Interviewer: The target is a DUF5666 domain-containing protein from Pseudomonadota, possibly just one domain of it: MKRLSLAVIAAGVLTLPAWGHHSHGNYTMTEYVNLEGTVTELHWINPHIWIYLEVTDESGESAIWALEAAGASGLARQGITQDMVQAGDKISVRCHHLRDRSNGCLLGFLTPEGGEEREWD

The starting design is a 71-residue minibinder: MRLTRAERQLARMRAGFRLFRRAARRIRREFPGDPAAQQEALNEFSQELARQGYPPPLQLYYDLLEAYDAQ

This is the structural model for those sequences.
């Protein structure tokens, strides 16, 4: 199993562009989508923070979205700290949806409820 | 059980990372001293997780592994 899988993976992995160099390539960078919801979990890490957002769609169904943003160090240099958005908070975001239409988005802008929009990428 | 859809999805995300982390440890043992082979095997595993419906993008699991799994 592993030997056959390695042969297939090796060809795909070794021929890909520099890994992580173009992580934005998996997102539809030509447009923003708007999401609104409640933060369920955050990871304040490098090289990207991750926010899990519970979003209710127009049919009334809720789903978890994973939002990728700048890293904790980069955000701190912009004056954005980890206590500014916490689990339970309601937020609005403008972000780039994954090309495969799964529930992942590259965060561009975030607006806390009752607050002002700021760039988080 | 009375979990909402969102709660079930969050549980799947957490379970997906646990599976990914366990796979990373196994792969390190299987390919000692060969980071290219380790990366290749782990990429395959992350894509398999995605195909099995463990959202979200593979970058999440790599970022979590780096941050929380001491190397």
């Amino acid at each position: 199993m592993k030997r056959l899988s390695l042969a297939v993976i090796a060809a795909g992995v070794l021929t890909l562009p520099a890994w992580g160099h173009h992580s934005h390539g998996n997102y539809t960078m030509t447009e923003y989508v708007n999401l609104e919801g409640t933060v369920t979990e955050l990871h304040w890490i490098n090289p990207h923070i991750w926010i899990y957002l519970e979003v209710t769609d127009e049919s009334g169904e809720s789903a978890i979205w994973a939002l990728e943003a700048a890293g904790a160090s980069g955000l701190a240099r912009q004056g954005i700290t980890q206590d500014m958005v916490q689990a339970g908070d309601k937020i609005s975001v403008r972000c780039h949806h994954l090309r495969d239409r799964s529930n992942g988005c590259l965060l561009g802008f975030l607006t806390p409820e009752g607050g002002e929009e700021r760039e988080w990428d | 059980m009375r979990l909402t859809r969102a709660e079930r999805q969050l549980a799947r995300m957490r379970a997906g990372f646990r599976l990914f982390r366990r796979a990373a440890r196994r792969i390190r043992r299987e390919f000692p001293g060969d980071p290219a082979a380790q990366q290749e095997a782990l990429n395959e595993f992350s894509q398999e997780l995605a195909r099995q419906g463990y959202p979200p993008p593979l970058q999440l699991y790599y970022d979590l592994l780096e941050a929380y799994d001491a190397q």

Where does it sit?

Designer: Its first helix lies across the target's strands, around Glu41, Tyr52 and Ile64. Its third helix meets the target's His43 and Trp50 and a loop bearing Ile45, Pro47 and His48. Every structure and binding effect here is computed, not measured.

Interviewer: Take Glu40Asp with Leu64Pro. Binder Glu40 touches target Ile9, and binder Leu64 rests on target His43. Does the pair weaken or strengthen the grip?

Designer: It weakens the predicted grip sharply, leaving no reliable pose. Proline lacks the backbone NH that a helix needs, so it may distort the third helix, though the shorter acid could also contribute.

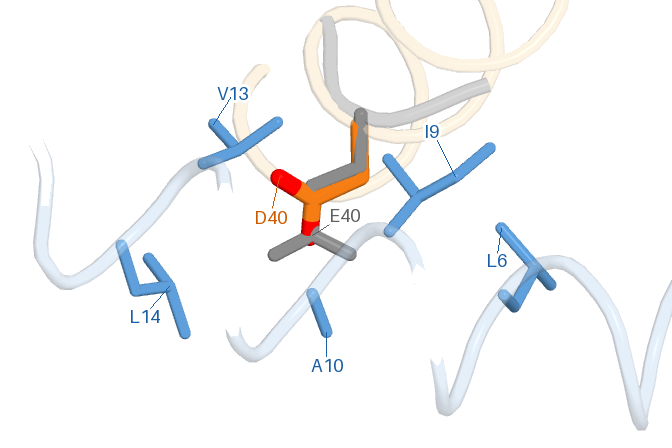
Glu40Asp on the earlier pose near target Ile9 and Val13, with the old side chain gray, the new one orange and target residues blue. These views use one predicted model apiece and draw its polar contacts as dashes; the description keeps to bonds found in a majority of the models.

Interviewer: Now Gln9Arg, Glu40Met and Asn43Thr. Gln9 lies against target Ala63 and Ile64 and hydrogen-bonds to the latter's backbone. Glu40 touches target Ile9, while Asn43 has no stable contact. Weaker or stronger than the working design?

Designer: Much weaker, most likely, with no dependable placement. Arginine is longer than glutamine and cannot accept a hydrogen bond, so it may fit that strand poorly.

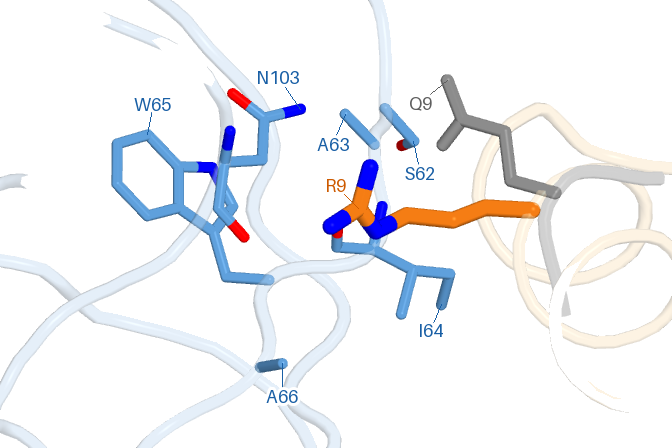
Gln9Arg, overlaid on the earlier pose, beside target Ala63 and Ile64.

Interviewer: What is the net effect of Glu40Ile, Ala41Met, Gln59Ile and Tyr68His? Glu40 meets target Ile9, and Ala41 is free of the target. Gln59 lies on target His48 and Trp50, and Tyr68 hydrogen-bonds to target His43 while touching target Ile45.

Designer: A large net loss in predicted binding. The pose becomes uncertain. Histidine may fall short of where tyrosine's hydroxyl reaches, but four simultaneous changes hide the cause.

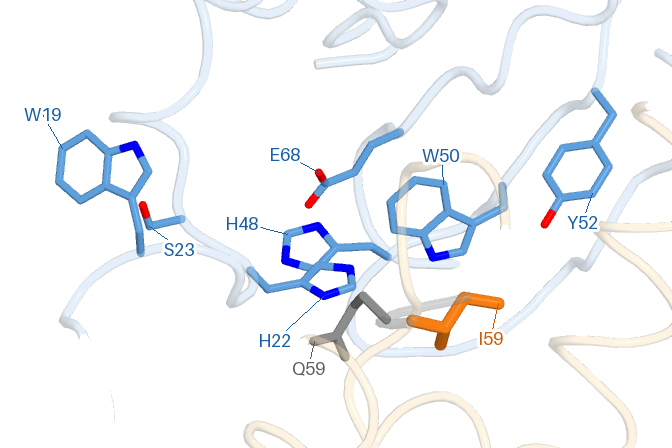
Gln59Ile near target His48 and Trp50.

Interviewer: Should Gln9Thr, Asn43Glu and Gln59Ala go into affinity maturation? Both glutamines have the contacts just described, and Asn43 has none.

Designer: No; they seem to undermine predicted binding, and no convincing pose emerges. Shortening both glutamines plausibly removes contact from the first and third helices at once.

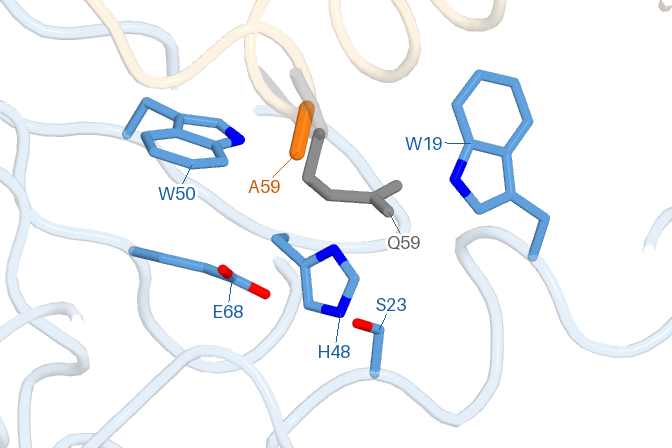
Gln59Ala beside target His48 and Trp50.

Interviewer: Does Gln9Val with Ile27Leu compromise recognition? Gln9 holds the target's Ile64 backbone, and Ile27 is off the interface.

Designer: Yes, predicted recognition suffers badly, and the binder finds no settled position. Valine's side chain cannot hydrogen-bond. Arginine, threonine and valine have all appeared here in losing variants, which suggests that glutamine's length and amide matter, though none is tested alone.

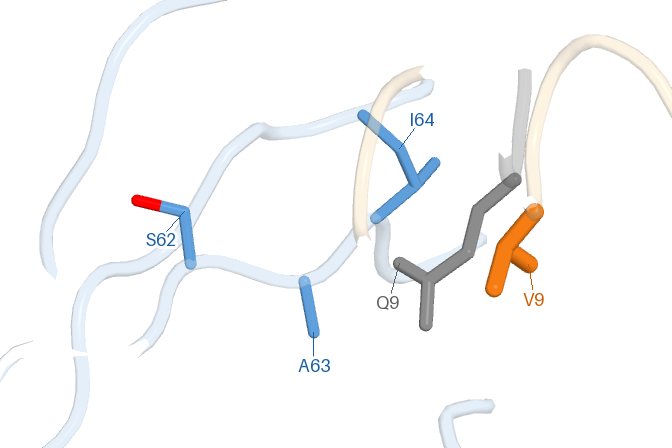
Gln9Val, placed on the earlier pose, by target Ala63 and Ile64.

Interviewer: Ala6 nestles against target Glu54 and Ile64, and Leu10 against target Tyr52. True or false: Ala6Lys with Leu10Phe changes binding very little.

Designer: False; predicted binding deteriorates greatly, without a trustworthy pose. Lysine might pair with the target's glutamate, but both substitutions add bulk where the helix lies close to the strands, probably crowding it away.

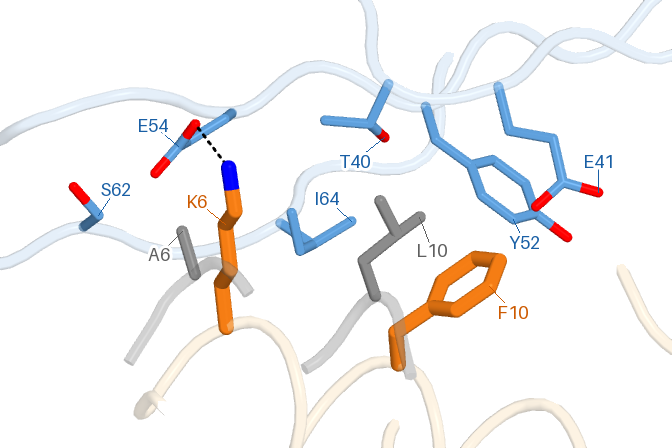
Leu10Phe and Ala6Lys near target Tyr52, Glu54 and Ile64.

Interviewer: Arg14 forms a salt bridge with target Glu41, and Ser46 has no lasting contact. Do Arg14His and Ser46Gly loosen or tighten the grip?

Designer: They tighten it in the prediction, and this becomes the working design. His14 hydrogen-bonds to target Glu41, while Gly46 makes no steady contact. A shorter, less flexible partner may suit that glutamate, although the glycine could help indirectly.

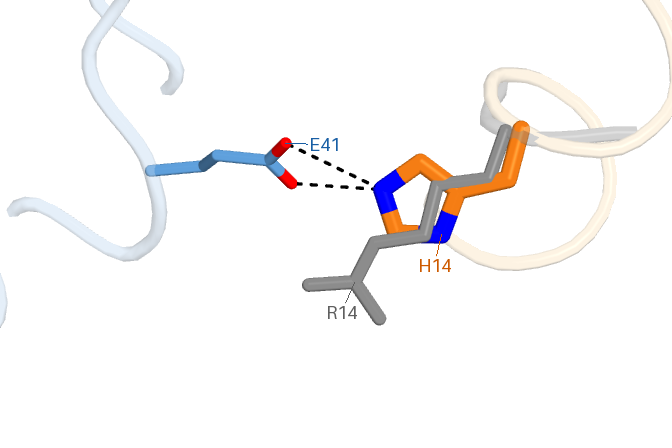
Arg14His beside target Glu41.

Interviewer: Leu10 sits on target Tyr52, and Tyr68 hydrogen-bonds to target His43. Would Leu10Met with Tyr68Gln bind more weakly or more strongly?

Designer: Far more weakly, by prediction, with no clear pose. Methionine stays hydrophobic but is floppier, and glutamine offers hydrogen bonding without tyrosine's rigid reach. Either could matter.

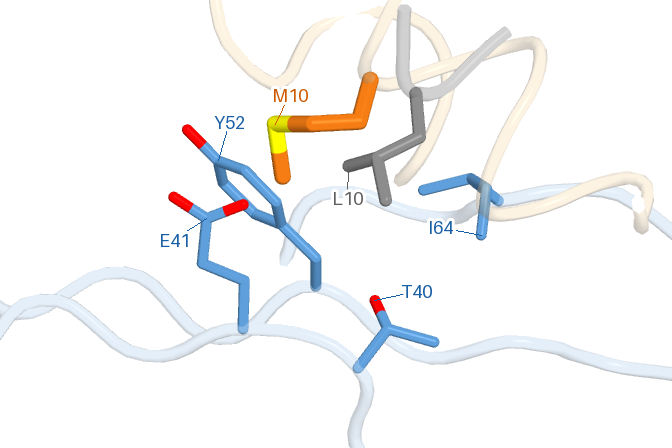
Leu10Met, superimposed on the earlier pose, near target Tyr52 and Ile64.

Interviewer: And the net effect of Leu10Val with Tyr68Asn, replacing those same partners of target Tyr52 and His43?

Designer: A heavy computed loss, again with an unresolved pose. Both replacements are shorter and may not reach their partners. Larger, smaller and more flexible residues at binder position 10 have all accompanied losses, hinting that leucine's shape counts.

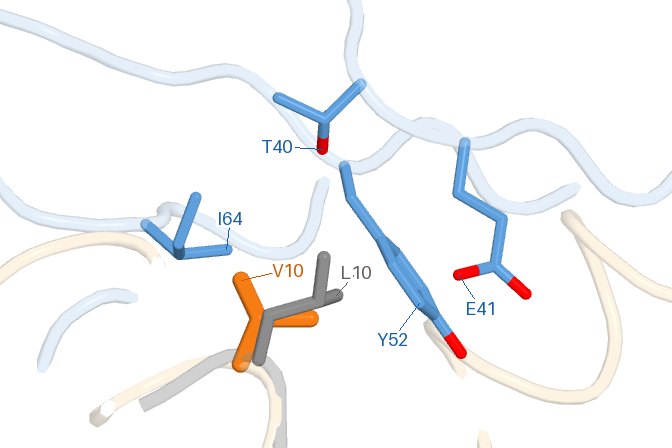
Leu10Val, mapped onto the earlier pose, near target Tyr52 and Ile64.

Interviewer: Consider Arg5His, Gln9Arg, Asp63Glu and Ala67Leu. Arg5 pairs with target Glu61, Gln9 bonds to the target's Ile64 backbone, and Ala67 touches target Ile45. Asp63 sits by target Pro47 and hydrogen-bonds to target His48 and Trp50. Worth taking into maturation?

Designer: No; they are expected to undermine binding severely, and no firm pose remains. Glutamate keeps the charge, but its extra carbon could misplace both hydrogen bonds. The other substitutions also alter contacts, so blame can't be assigned.

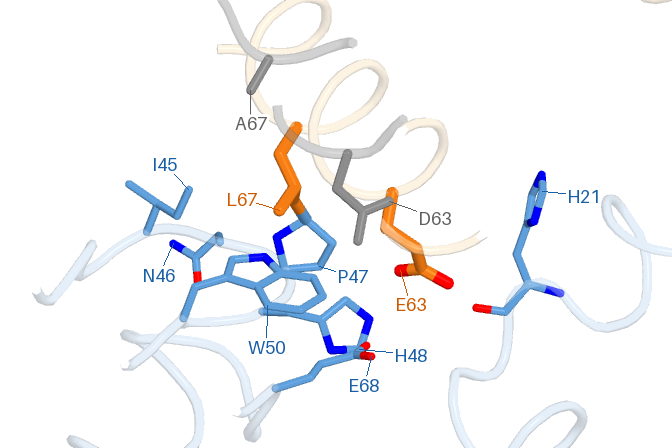
Asp63Glu and Ala67Leu near target Ile45, His48 and Trp50.

Interviewer: Met13 covers target Tyr52 and Ile64, and Leu60 covers target Trp50 and Tyr52. Is recognition compromised by Met13Leu with Leu60Val?

Designer: Yes, drastically in the model, which cannot place the binder with confidence. Both replacements have less reach, so hydrophobic character alone is probably insufficient around the target's Tyr52.

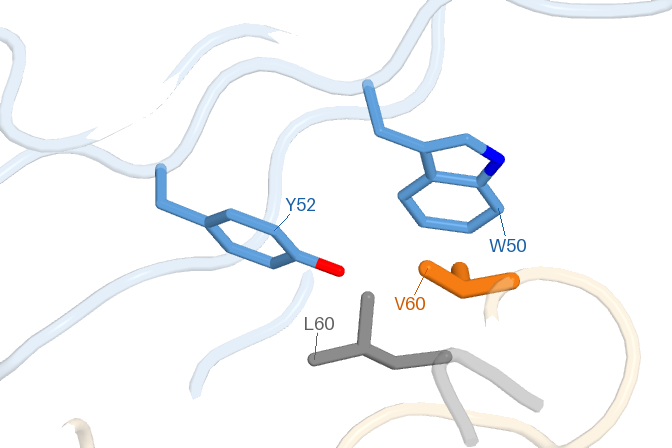
Leu60Val against target Trp50 and Tyr52.

Interviewer: Leu58 has no regular contact, Leu60 lies on target Trp50 and Tyr52, and Tyr68 bonds to target His43. True or false: Leu58Phe, Leu60His and Tyr68Phe make little difference.

Designer: False; modelled binding deteriorates. His60 still meets target Trp50 and now hydrogen-bonds to target Tyr52, and binder Pro57 picks up target Gly104. Neither phenylalanine holds a contact. The new bond apparently doesn't repay the loss of leucine's packing and tyrosine's hydroxyl.

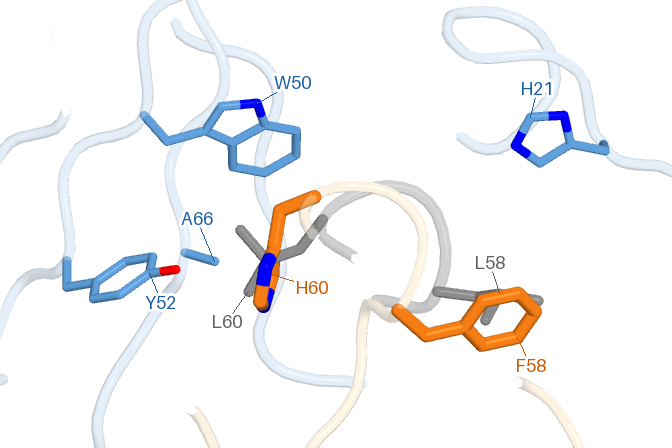
Leu60His and Leu58Phe near target Trp50 and Tyr52.

Interviewer: Next come Met13Phe, Tyr62Leu, Leu64Phe and Ala67Phe. Met13 touches target Tyr52 and Ile64, Leu64 touches target His43, and Ala67 touches target Ile45. Tyr62 has no steady partner. What happens to the grip?

Designer: It is predicted to weaken greatly. Phe13 and Phe67 keep the old partners, Phe64 adds target Ile45 and Trp50, and Leu62 touches nothing consistently. But the binder shifts, suggesting that the rings make room by displacing it. More contact need not mean a better fit.

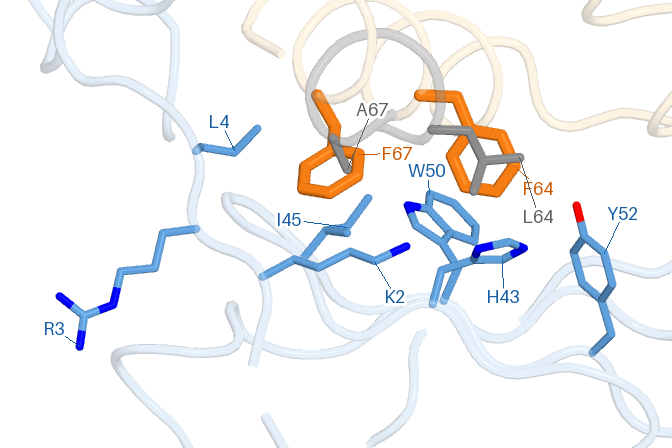
Leu64Phe and Ala67Phe near target His43, Ile45 and Trp50.

Interviewer: Pro56 touches target Ser102, and Asp63 bonds to target His48 and Trp50. Is Pro56Met with Asp63Asn weaker or stronger?

Designer: Much weaker, most likely, with no credible pose. Asparagine keeps the size but replaces one accepting oxygen with a donor. Together with the glutamate variant, this suggests that both length and charge matter, although methionine may also disturb the binder's loop.

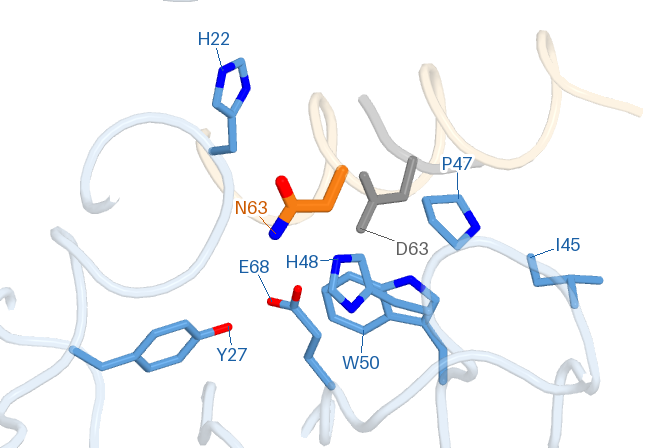
Asp63Asn beside target Pro47, His48 and Trp50.

Interviewer: Asn43 is still without a partner. Gln59 now touches target His22 and Trp50, hydrogen-bonding to the former's backbone. What is the net effect of Asn43Ser with Gln59Pro?

Designer: A steep predicted loss. Pro59 keeps only target Trp50, Ser43 makes no contact, and binder Leu10 gains target Ile64. Proline, like isoleucine and alanine earlier, lacks glutamine's polar tip, which may explain part of the decline.

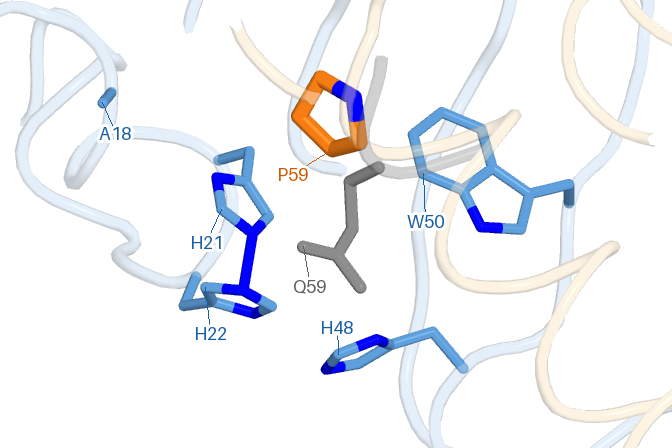
Gln59Pro near target His22 and Trp50.

Interviewer: Should Gly16Ala, Pro35Glu and Pro57Ile go forward into maturation? Only Pro57 touches the target, at its Trp50, Ala66 and Leu98.

Designer: Yes; they seem to boost predicted binding, and all three join the working design. Ile57 retains only target Trp50 and the others touch nothing steadily, so contacts don't explain the gain. Alanine and glutamate generally favor helices more than glycine and proline do, so a steadier binder is one possibility.

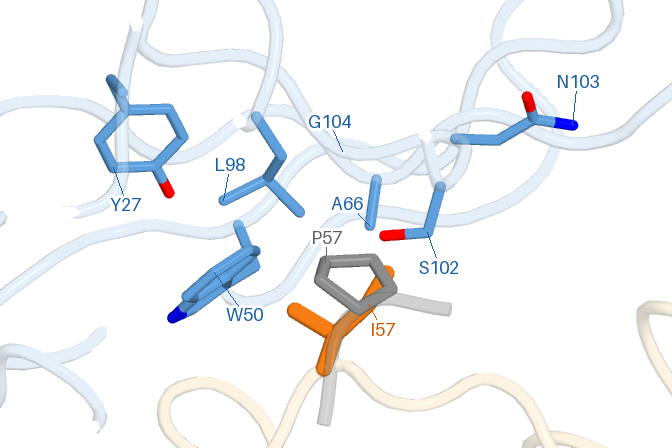
Pro57Ile near target Trp50, Ala66 and Leu98.

Interviewer: Do Arg5Asn, Glu35Val, Leu64Trp and Ala70Asp compromise recognition? Arg5 forms a salt bridge with target Glu61, Leu64 rests on target His43, and the other two stay clear.

Designer: Yes, modelled recognition is badly compromised, and the pose is doubtful. Asparagine cannot keep the salt bridge, and tryptophan may not fit where leucine does.

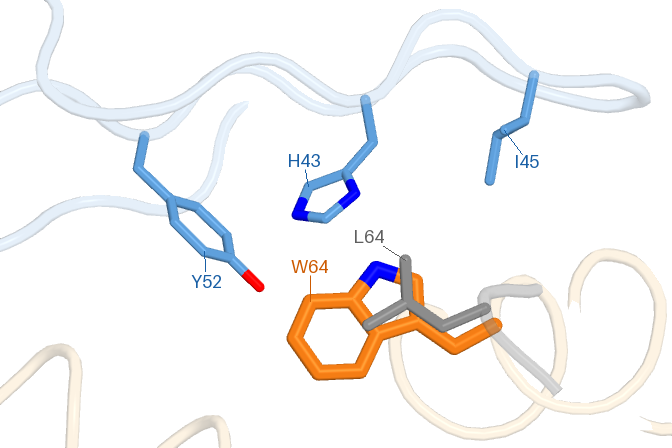
Leu64Trp near target His43 and Ile45.

Interviewer: Leu60 lies on target Trp50 and Tyr52, Leu64 on target His43, and Glu66 just grazes target Pro47. True or false: Leu60Ile, Leu64Ile and Glu66Asp barely change binding.

Designer: False; computed binding falls sharply. Both isoleucines keep their partners and Asp66 has none, but the binder moves. Its Leu10, Phe17 and Pro56 gain target Thr40, Tyr52 and Leu98 respectively, while its Tyr68 loses target Ile45. Branching next to the backbone may change how the helix seats. Every replacement at 60 or 64 has accompanied a loss, suggesting a preference for leucine's shape.

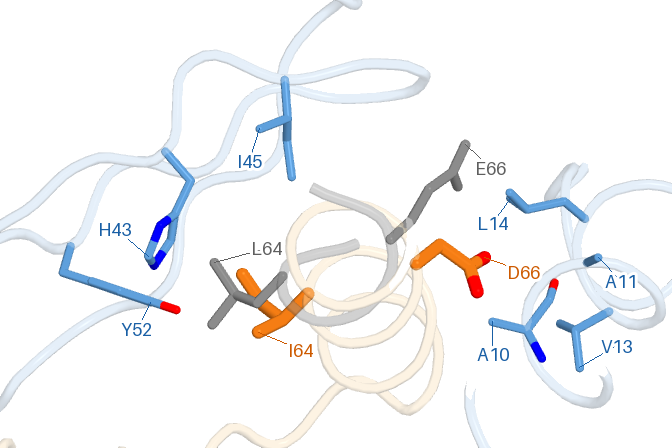
Glu66Asp and Leu64Ile, with target Val13, Leu14, His43 and Ile45.

Interviewer: Do Glu30Arg, Glu40Arg, Pro56Val and Tyr61Leu weaken or strengthen the grip? Of these, only Pro56 currently touches the target, at its Ser102.

Designer: They strengthen the predicted grip, and all four are kept. None of the new residues holds a contact, and binder Gln9 loses target Ala63, so the contacts offer no explanation. The added positive charge might suit an acidic target, or the binder's own packing might improve.

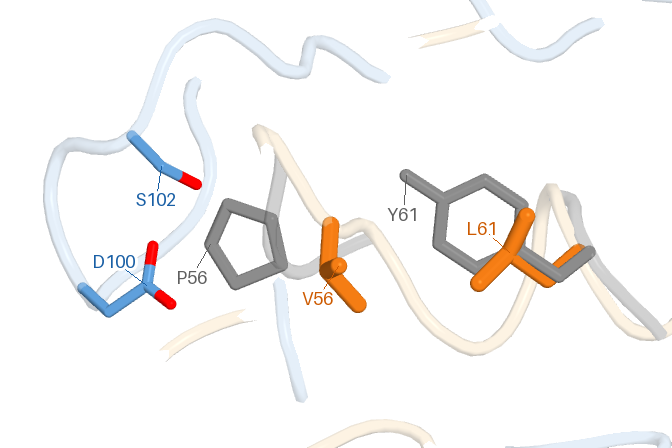
Pro56Val and Tyr61Leu, with target Asp100 and Ser102.

Interviewer: Which design comes out best overall?

Designer: That last variant, predicted to bind far better than the start, with a confidently modelled interface. It carries Arg14His, Gly16Ala, Glu30Arg, Pro35Glu, Glu40Arg, Ser46Gly, Pro56Val, Pro57Ile and Tyr61Leu.

Its sequence is: MRLTRAERQLARMHAAFRLFRRAARRIRRRFPGDEAAQQRALNEFGQELARQGYPVILQLLYDLLEAYDAQ

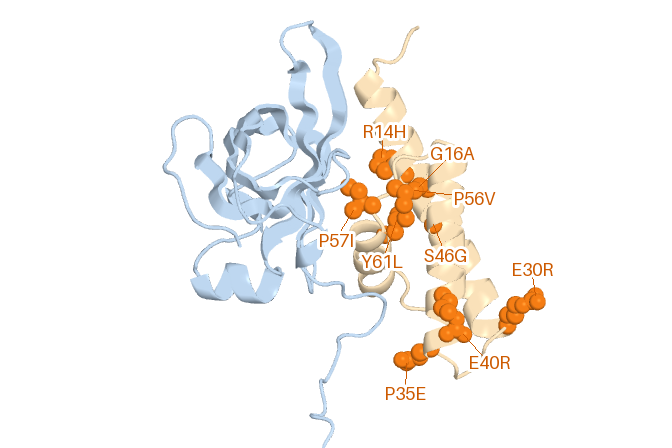
The final complex, with the target pale blue, the binder pale orange and side chains that differ from the start as orange spheres.

Interviewer: So what does this target want from a binder?

Designer: The predictions favor closely fitted hydrophobic side chains: the binder's Leu10, Met13 and Leu60 around target Tyr52, Leu60 also on target Trp50, and Leu64 on target His43. Small alanines at binder positions 6 and 67 suit target Ile64 and Ile45. In the final model, binder Leu42, Tyr62 and Leu65 also gather around target Trp19, and Ile57 meets target Leu98.

They also favor polar groups with the proper reach. The binder's Arg5, Gln9 and Gln59 bond to the target backbone at Ser62, Ile64 and Gly20. Its His14 bonds to target Glu41, Asp63 to target His48 and Trp50, and Tyr68 to target His43.

The predictions argue against extra bulk at these contacts, proline in the third helix, and even conservative swaps of the contacting leucines or Asp63. Gains come mostly with changes at the edge of the interface or away from it. Because substitutions always come in groups, each preference remains an inference.